Client: What part of the target does this nanobody cover? The target is a bacterial DUF4926 domain-containing protein: MIEELDTVALLIDKPALGLEKGLIGAVVYVHGAHEAFEVEFVDDDGHTFCLETFKPEELLKIHRRAKAA

The starting nanobody is: QVQLVESGGGLVQAGGSLRLSCAASRRTDGINTMAWFRQAPGKEREFVAKIRWSGGSTTYGDSVKGRFTISRDKGKNTVYLQMDSLKPEDTAVYYCAAYLSYYDDGILVNEAYWGQGTQVTVSS

Predicted structure:
């Protein structure tokens, strides 16, 4: 189940916004009983460029663990 | 180069109200969405509200729905957050964000800009 702060990948394209399948984002909010999510996407430089709402079927939860500093 | 200037933060008693403002320091075409986030000490930032620039549709975090109202003035490139029925748990630094989407010489450009934040403190 997708939760706040999870890393997700898009399963769909949104060409009008330049969002392609596989683009990585972070969940910044979970609406209701996990019915929708606010997701922020970052560019190749790590800067946030887009905030959009997605349904759960449009996202894939990614389990990615960076090594501890 | 868009700079966002927040104002309206302060100290208020529980049950009180504040109105935050966030203005782009330069006129800009291409604002798609403006949003408010907040961050309390020791916590991750939290989405508060967003407004779609062209149609004005709004989205709220569940904990603020019914108490906070986001609005915009397109002529001033300014977004507002009216905060009513404030609670101590609303205490945070509130950040404004602007998400731009526009074409530059046929190429779609997406950019995001952030303000420096304004402190809101709600005393019990």
């Amino acid at each position: 189940m997708i939760e706040e702060l999870d890393t997700v990948a898009l399963l769909i394209d949104k060409p009008a916004l330049g969002l392609e399948k596989g683009l990585i984002g972070a969940v910044v909010y979970v609406h209701g009983a996990h019915e929708a999510f606010e997701v922020e996407f970052v560019d190749d430089d790590g800067h946030t460029f887009c905030l959009e709402t997605f349904k759960p079927e449009e996202l894939l939860k990614i389990h990615r663990r960076a090594k501890a500093a | 180069q868009v700079q966002l200037v927040e104002s309206g933060g302060g100290l208020v008693q529980a049950g009180g109200s504040l109105r935050l403002s966030c203005a782009a320091s330069r006129r800009t075409d291409g604002i798609n969405t403006m949003a408010w986030f907040r961050q309390a000490p020791g916590k991750e930032r939290e989405f508060v509200a967003k407004i779609r620039w062209s149609g004005g549709s709004t989205t709220y975090g569940d904990s603020v729905k019914g108490r906070f109202t986001i609005s915009r003035d397109k002529g001033k490139n300014t977004v507002y957050l009216q905060m009513d029925s404030l609670k101590p748990e609303d205490t945070a630094v509130y950040y404004c964000a602007a998400y731009l989407s526009y074409y530059d010489d046929g190429i779609l450009v997406n950019e995001a800009y952030w303000g420096q934040g304004t402190q809101v403190t709600v005393s019990s």

Consultant: It covers a face of strands and adjoining loops, where the target's Tyr29, Phe49 and Leu51 lie among the acidic Glu38, Glu40 and Glu52. Numbering is sequential along each chain, with no antibody scheme. Every structure and outcome here comes from computation, not measurement.

Client: Each step starts from the working design, the best so far. Predicted binding after Asn110Arg + Ala112Arg: up, down or flat?

Consultant: Up, and both swaps are kept. In CDR3, Arg110 retains asparagine's contact with the target's Phe49 and its hydrogen bond to the Leu17 backbone, and adds one to the Gly18 backbone. Arg112 rests on Thr48 as alanine does, but also forms a salt bridge with Glu40. Long, positive side chains plausibly suit this acidic face, though the credit is shared.

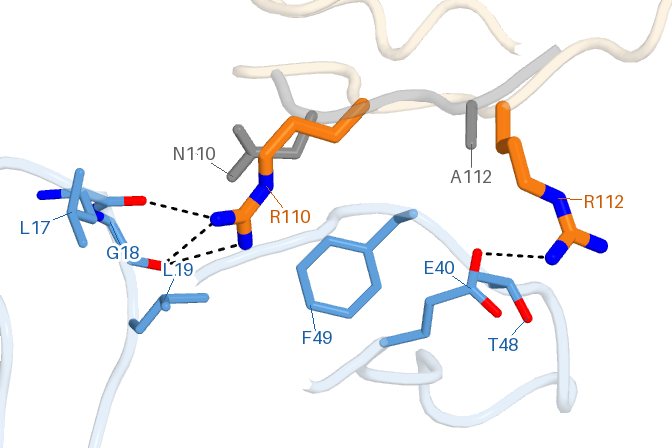
Asn110Arg + Ala112Arg near the target's Leu17, Gly18, Glu40, Thr48 and Phe49, with old side chains gray, new ones orange and target residues blue. Throughout, dashed lines are the polar contacts of just the one model drawn; only those that persist from model to model count as bonds in the text.

Client: Suppose we swap in Tyr99Phe + Glu111Leu. Is that a predicted upgrade?

Consultant: No, a downgrade, with no reliable placement on the target. Tyr99 in CDR3 lies against the target's Cys50 and Leu51 and hydrogen-bonds to Glu40, while Glu111 only grazes Thr48 and Phe49. Phenylalanine lacks the hydroxyl for that bond, but either swap could be responsible.

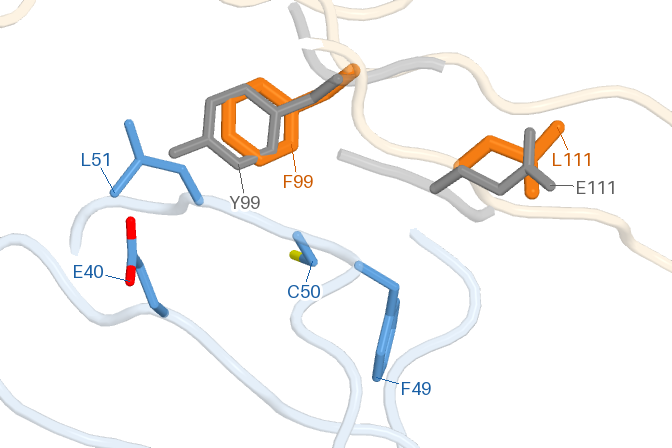
Tyr99Phe + Glu111Leu near the target's Glu40, Phe49, Cys50 and Leu51.

Client: Where does Arg110Val stand against the working design in predicted binding?

Consultant: Far behind, and its position on the target is uncertain. Valine is short and nonpolar, so it probably cannot replace arginine's hydrogen bonds to the target's Leu17 and Gly18 backbone.

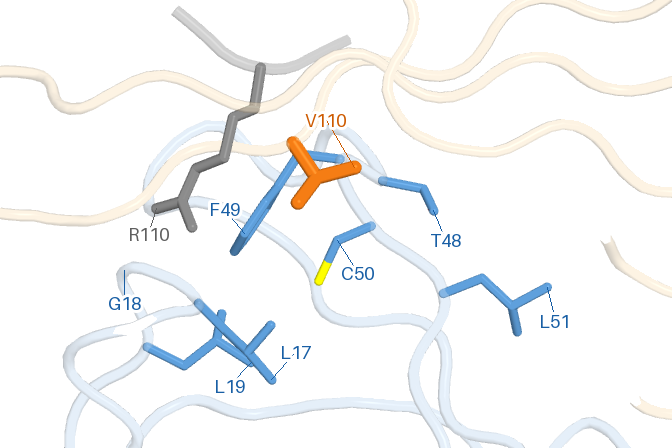
Arg110Val laid onto the earlier pose, near the target's Leu17, Gly18 and Phe49.

Client: Is modelled binding worse or better with Arg112Asp?

Consultant: Worse. Aspartate still touches the target's Thr48 and makes a backbone-to-backbone hydrogen bond with it, but the Glu40 salt bridge goes. The binder's Lys50 gains a bridge to Glu52, and Tyr99 reaches Thr48, yet these apparently cannot offset putting a negative charge near Glu40.

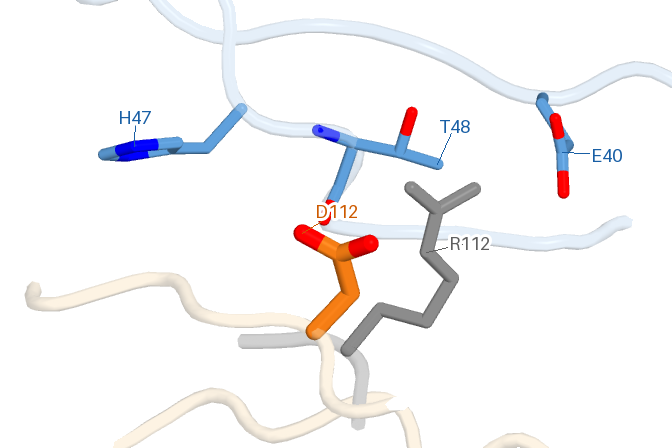
Arg112Asp near the target's Glu40, His47 and Thr48.

Client: With Tyr99His + Arg112Leu, is predicted binding up, down or flat?

Consultant: Far down, without a dependable pose. Histidine is shorter than tyrosine, and leucine cannot form a salt bridge. Both links to the target's Glu40 may suffer, though their separate costs are unknown.

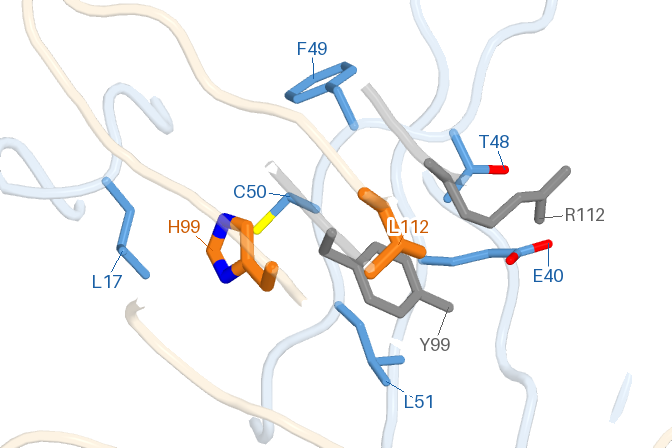
Tyr99His + Arg112Leu near the target's Glu40, Thr48 and Leu51.

Client: Would Thr33Ser be an upgrade in the predictions?

Consultant: Yes, and it joins the working design. Thr33 in CDR1 has no consistent target contact, and serine just brushes the target's Leu51. Elsewhere, the binder's Lys50 gains a salt bridge to Glu52, and Tyr99 settles against Glu40 and Phe49. Removing a methyl group may let these neighbors fit more closely.

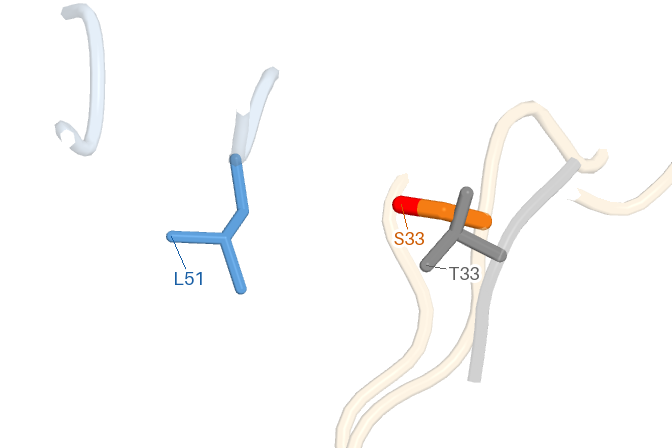
Thr33Ser beside the target's Leu51.

Client: How does Arg52Lys compare with the working design for expected binding?

Consultant: It falls far behind. Lysine keeps this CDR2 position's salt bridge to the target's Glu52, but the binder's Lys50 loses its own, and Tyr99 loses contact with Phe49. Charge alone seems insufficient; arginine's reach and broad tip may hold the surrounding arrangement together.

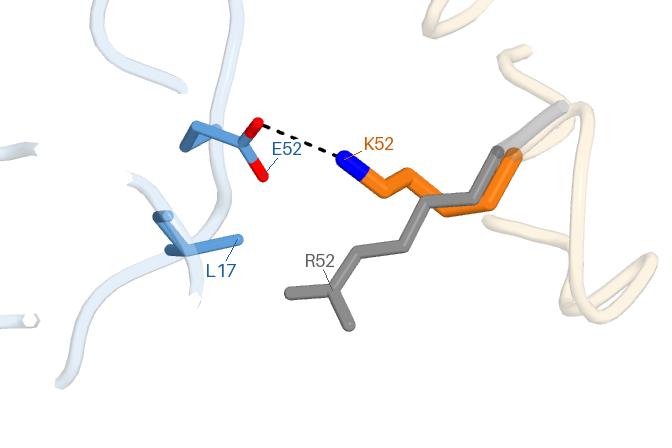
Arg52Lys near the target's Leu17 and Glu52.

Client: Is predicted binding worse or better with Tyr99Trp + Arg110Met?

Consultant: Much worse, and no clear binding mode emerges. Tryptophan is bulkier and lacks the hydroxyl that reaches the target's Glu40, while methionine cannot donate arginine's hydrogen bond to Gly18. Either could account for the loss.

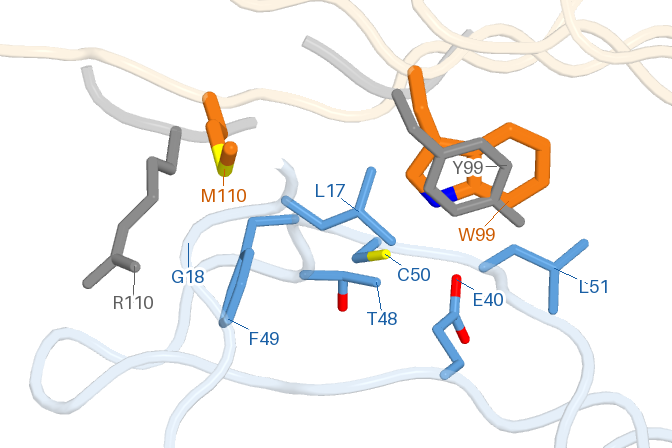
Tyr99Trp + Arg110Met near the target's Gly18, Glu40, Phe49 and Leu51.

Client: Modelled binding after Ser101Asp: up, down or flat?

Consultant: Down. Ser101 in CDR3 skims the target's Phe49, and aspartate makes no lasting contact. So small a contact change explains little, though serine may suit the loop's shape.

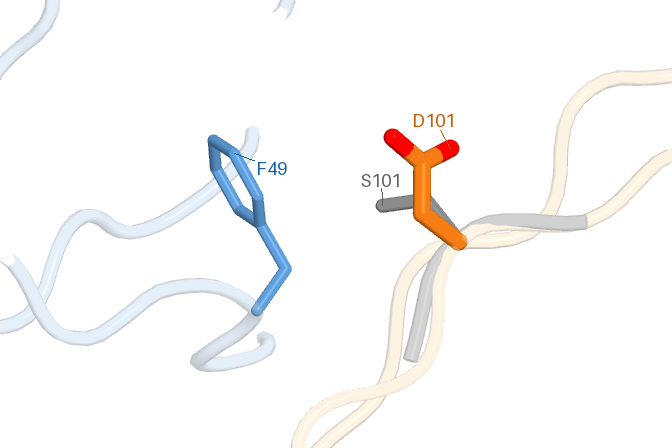
Ser101Asp near the target's Phe49.

Client: Suppose we try Tyr99Asp. Do the predictions call that an upgrade?

Consultant: No, a large downgrade, with no trustworthy pose. Tyr99 lies against the target's Glu40, Phe49, Cys50 and Leu51. Aspartate removes both ring and hydroxyl, and probably repels Glu40, the hydroxyl's partner.

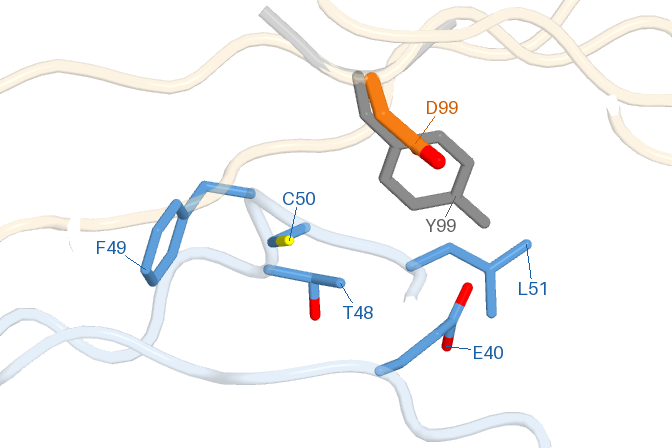
Tyr99Asp laid onto the earlier pose, near the target's Glu40, Phe49, Cys50 and Leu51.

Client: Where does predicted binding put Arg52Thr relative to the working design?

Consultant: Far behind, and the complex is poorly defined. Short, neutral threonine cannot form the salt bridge to the target's Glu52. Since lysine also fares badly, this position appears to need arginine's shape as well as its charge.

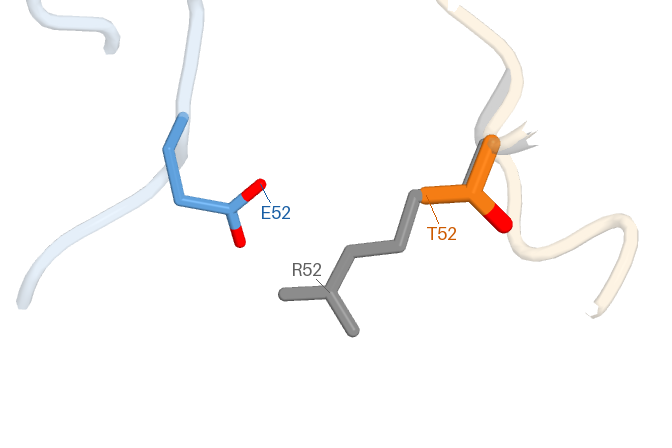
Arg52Thr laid onto the earlier pose, near the target's Glu52.

Client: Is binding expected to be worse or better with Arg112Tyr?

Consultant: Far worse, with no convincing placement. Arg112 bridges to the target's Glu40 and lies against Thr48, with a backbone hydrogen bond there too. Tyrosine gives up the positive charge, as aspartate does, and its rigid ring may also fit poorly.

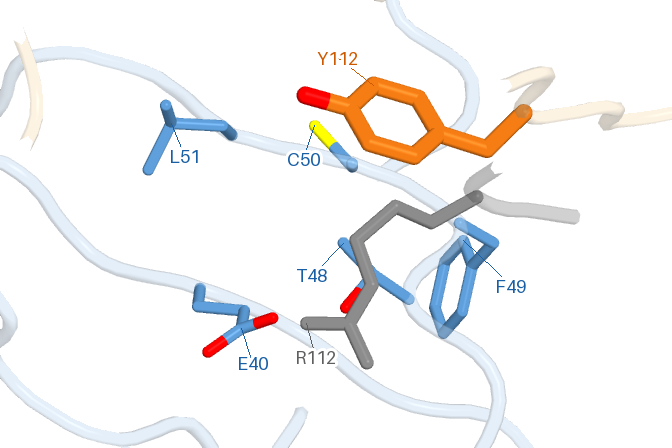
Arg112Tyr near the target's Glu40, Thr48 and Phe49.

Client: Up, down or flat for predicted binding with Ala35Leu + Arg110Lys?

Consultant: Sharply down, and the pose is unresolved. Ala35 in CDR1 lightly touches the target's Leu51, so leucine may crowd it. Lysine keeps the charge but may not reproduce arginine's contacts with Gly18 and Phe49. The two effects cannot be separated.

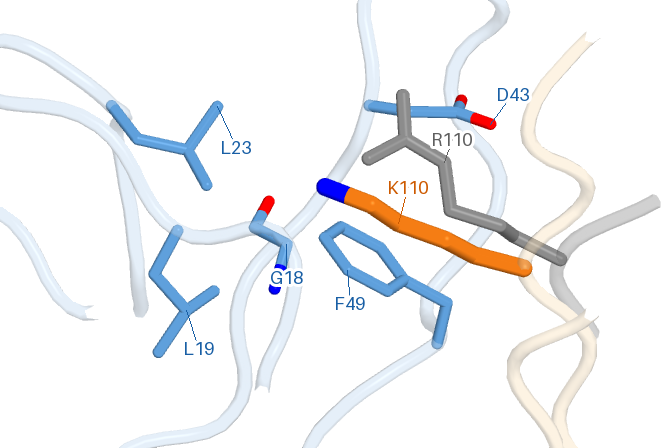
Arg110Lys laid onto the earlier pose, near the target's Gly18, Asp43 and Phe49.

Client: Would swapping in Lys50Arg upgrade modelled binding?

Consultant: No, it is a large downgrade, and the binder has no assured position. Lys50 in CDR2 bridges to the target's Glu38 and Glu52, rests on Leu51 and hydrogen-bonds to Thr53. Arginine's larger tip probably cannot fit among those partners.

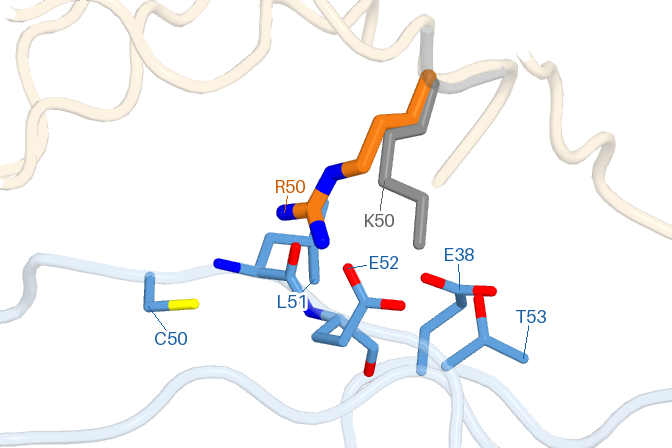
Lys50Arg laid onto the earlier pose, near the target's Glu38, Leu51, Glu52 and Thr53.

Client: Where does Ser101Val stand in predicted binding?

Consultant: Behind the working design. Valine grazes the target's Phe49 just as serine does, so the contacts offer no explanation. Together with the aspartate result, it suggests that the loop prefers a small, neutral, polar residue here.

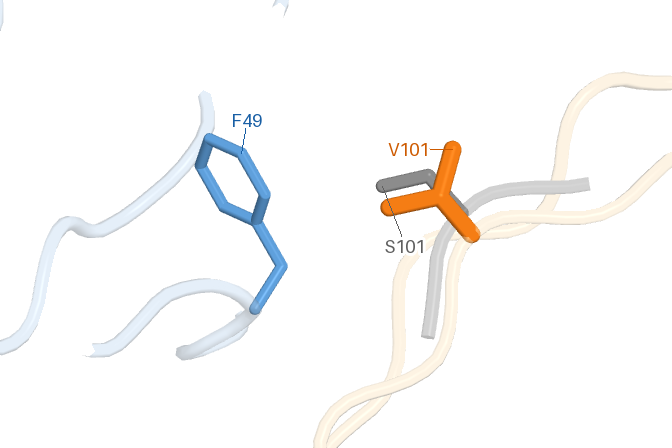
Ser101Val near the target's Phe49.

Client: Is computed binding worse or better with Tyr103Glu?

Consultant: Better, so the swap is carried forward. Neither side chain at this CDR3 position holds a contact with the target, but the binder's Glu111 gains a hydrogen bond to the target's His47. The benefit looks indirect, perhaps through a shift in the loop.

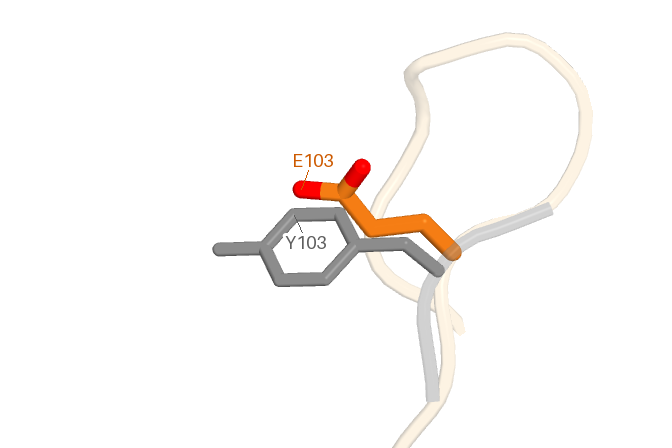
Tyr103Glu, with no target residue close enough to be drawn.

Client: Predicted binding after Arg110Tyr: up, down or flat?

Consultant: A long way down. Tyrosine still lies on the target's Phe49 but loses the hydrogen bond to Gly18. The binder's Glu111 also loses its bond to His47, and Tyr99 packs less against Glu40, although framework Asp62 gains contact with His31. As valine suggests too, a hydrophobic surface seems insufficient here.

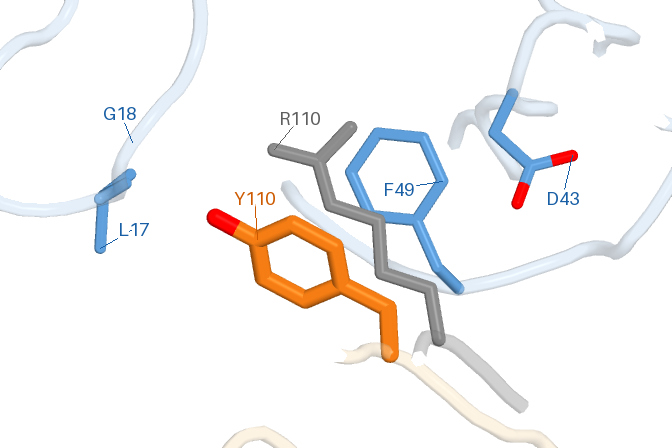
Arg110Tyr near the target's Leu17, Gly18, Asp43 and Phe49.

Client: Suppose we use Leu100Tyr. Is that an expected upgrade?

Consultant: No, more of a wash, so leucine stays. Both side chains at this CDR3 position only skim the target's Phe49, which may be why the larger ring matters so little.

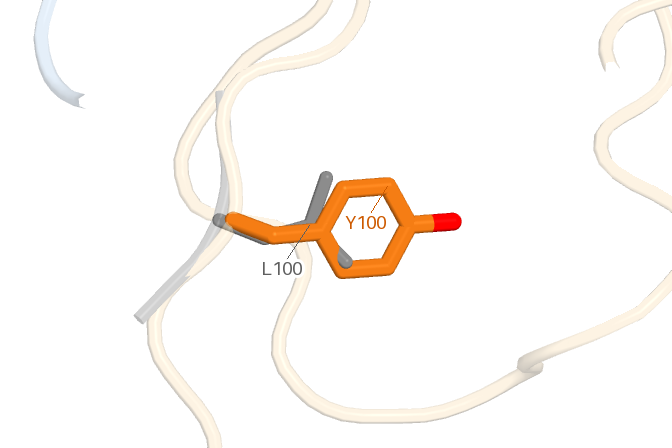
Leu100Tyr, with no target residue close enough to be drawn.

Client: How does Tyr99Asp + Ser101Asn compare with the working design in predicted binding?

Consultant: It lands far behind, with no credible pose. Tyr99Asp alone is already very costly, presumably from losing the ring's contacts and the bond to the target's Glu40. Asparagine, replacing a serine that brushes Phe49, does not rescue it.

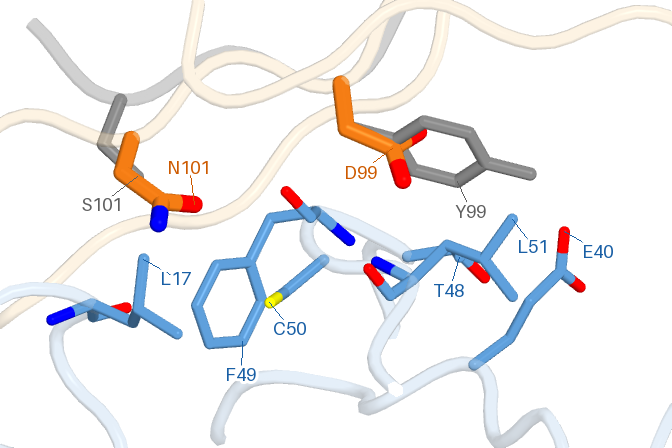
Tyr99Asp + Ser101Asn laid onto the earlier pose, near the target's Glu40, Phe49 and Leu51.

Client: Which design comes out best overall?

Consultant: The one carrying Thr33Ser + Tyr103Glu + Asn110Arg + Ala112Arg. It is predicted to bind far better than the start, with moderate confidence in the modelled interface. Its sequence is: QVQLVESGGGLVQAGGSLRLSCAASRRTDGINSMAWFRQAPGKEREFVAKIRWSGGSTTYGDSVKGRFTISRDKGKNTVYLQMDSLKPEDTAVYYCAAYLSYEDDGILVRERYWGQGTQVTVSS

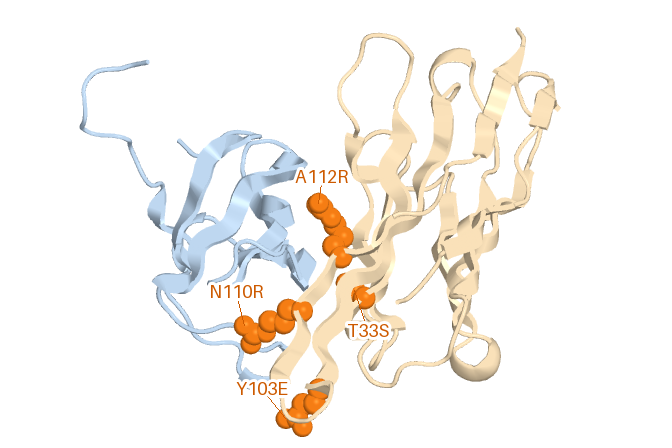
The final complex, with the target pale blue, the binder pale orange and side chains that differ from the start as orange spheres.

Client: So what does this target want from a binder?

Consultant: The predictions favor positive side chains of the right shape facing its glutamates: Lys50 for the target's Glu38 and Glu52, Arg52 for Glu52, and Arg112 for Glu40. They favor Tyr99, whose ring covers the target's Phe49 through Leu51 while its hydroxyl reaches Glu40, and Arg110, which lies on Phe49 and bonds to the Gly18 backbone.

Around that core, the binder's Glu111 bonds to His47. Its framework Phe37 and Phe47 cover Leu51, and Asp62 bonds to Tyr29 and Gly32, though these framework positions are untested. Serine is preferred at binder positions 33 and 101 and glutamate at 103, while 100 accepts leucine or tyrosine.

The predictions argue against acidic residues facing Glu40, against replacing Arg110 or Arg112 with hydrophobic side chains, and against treating lysine and arginine as interchangeable at binder positions 50 and 52.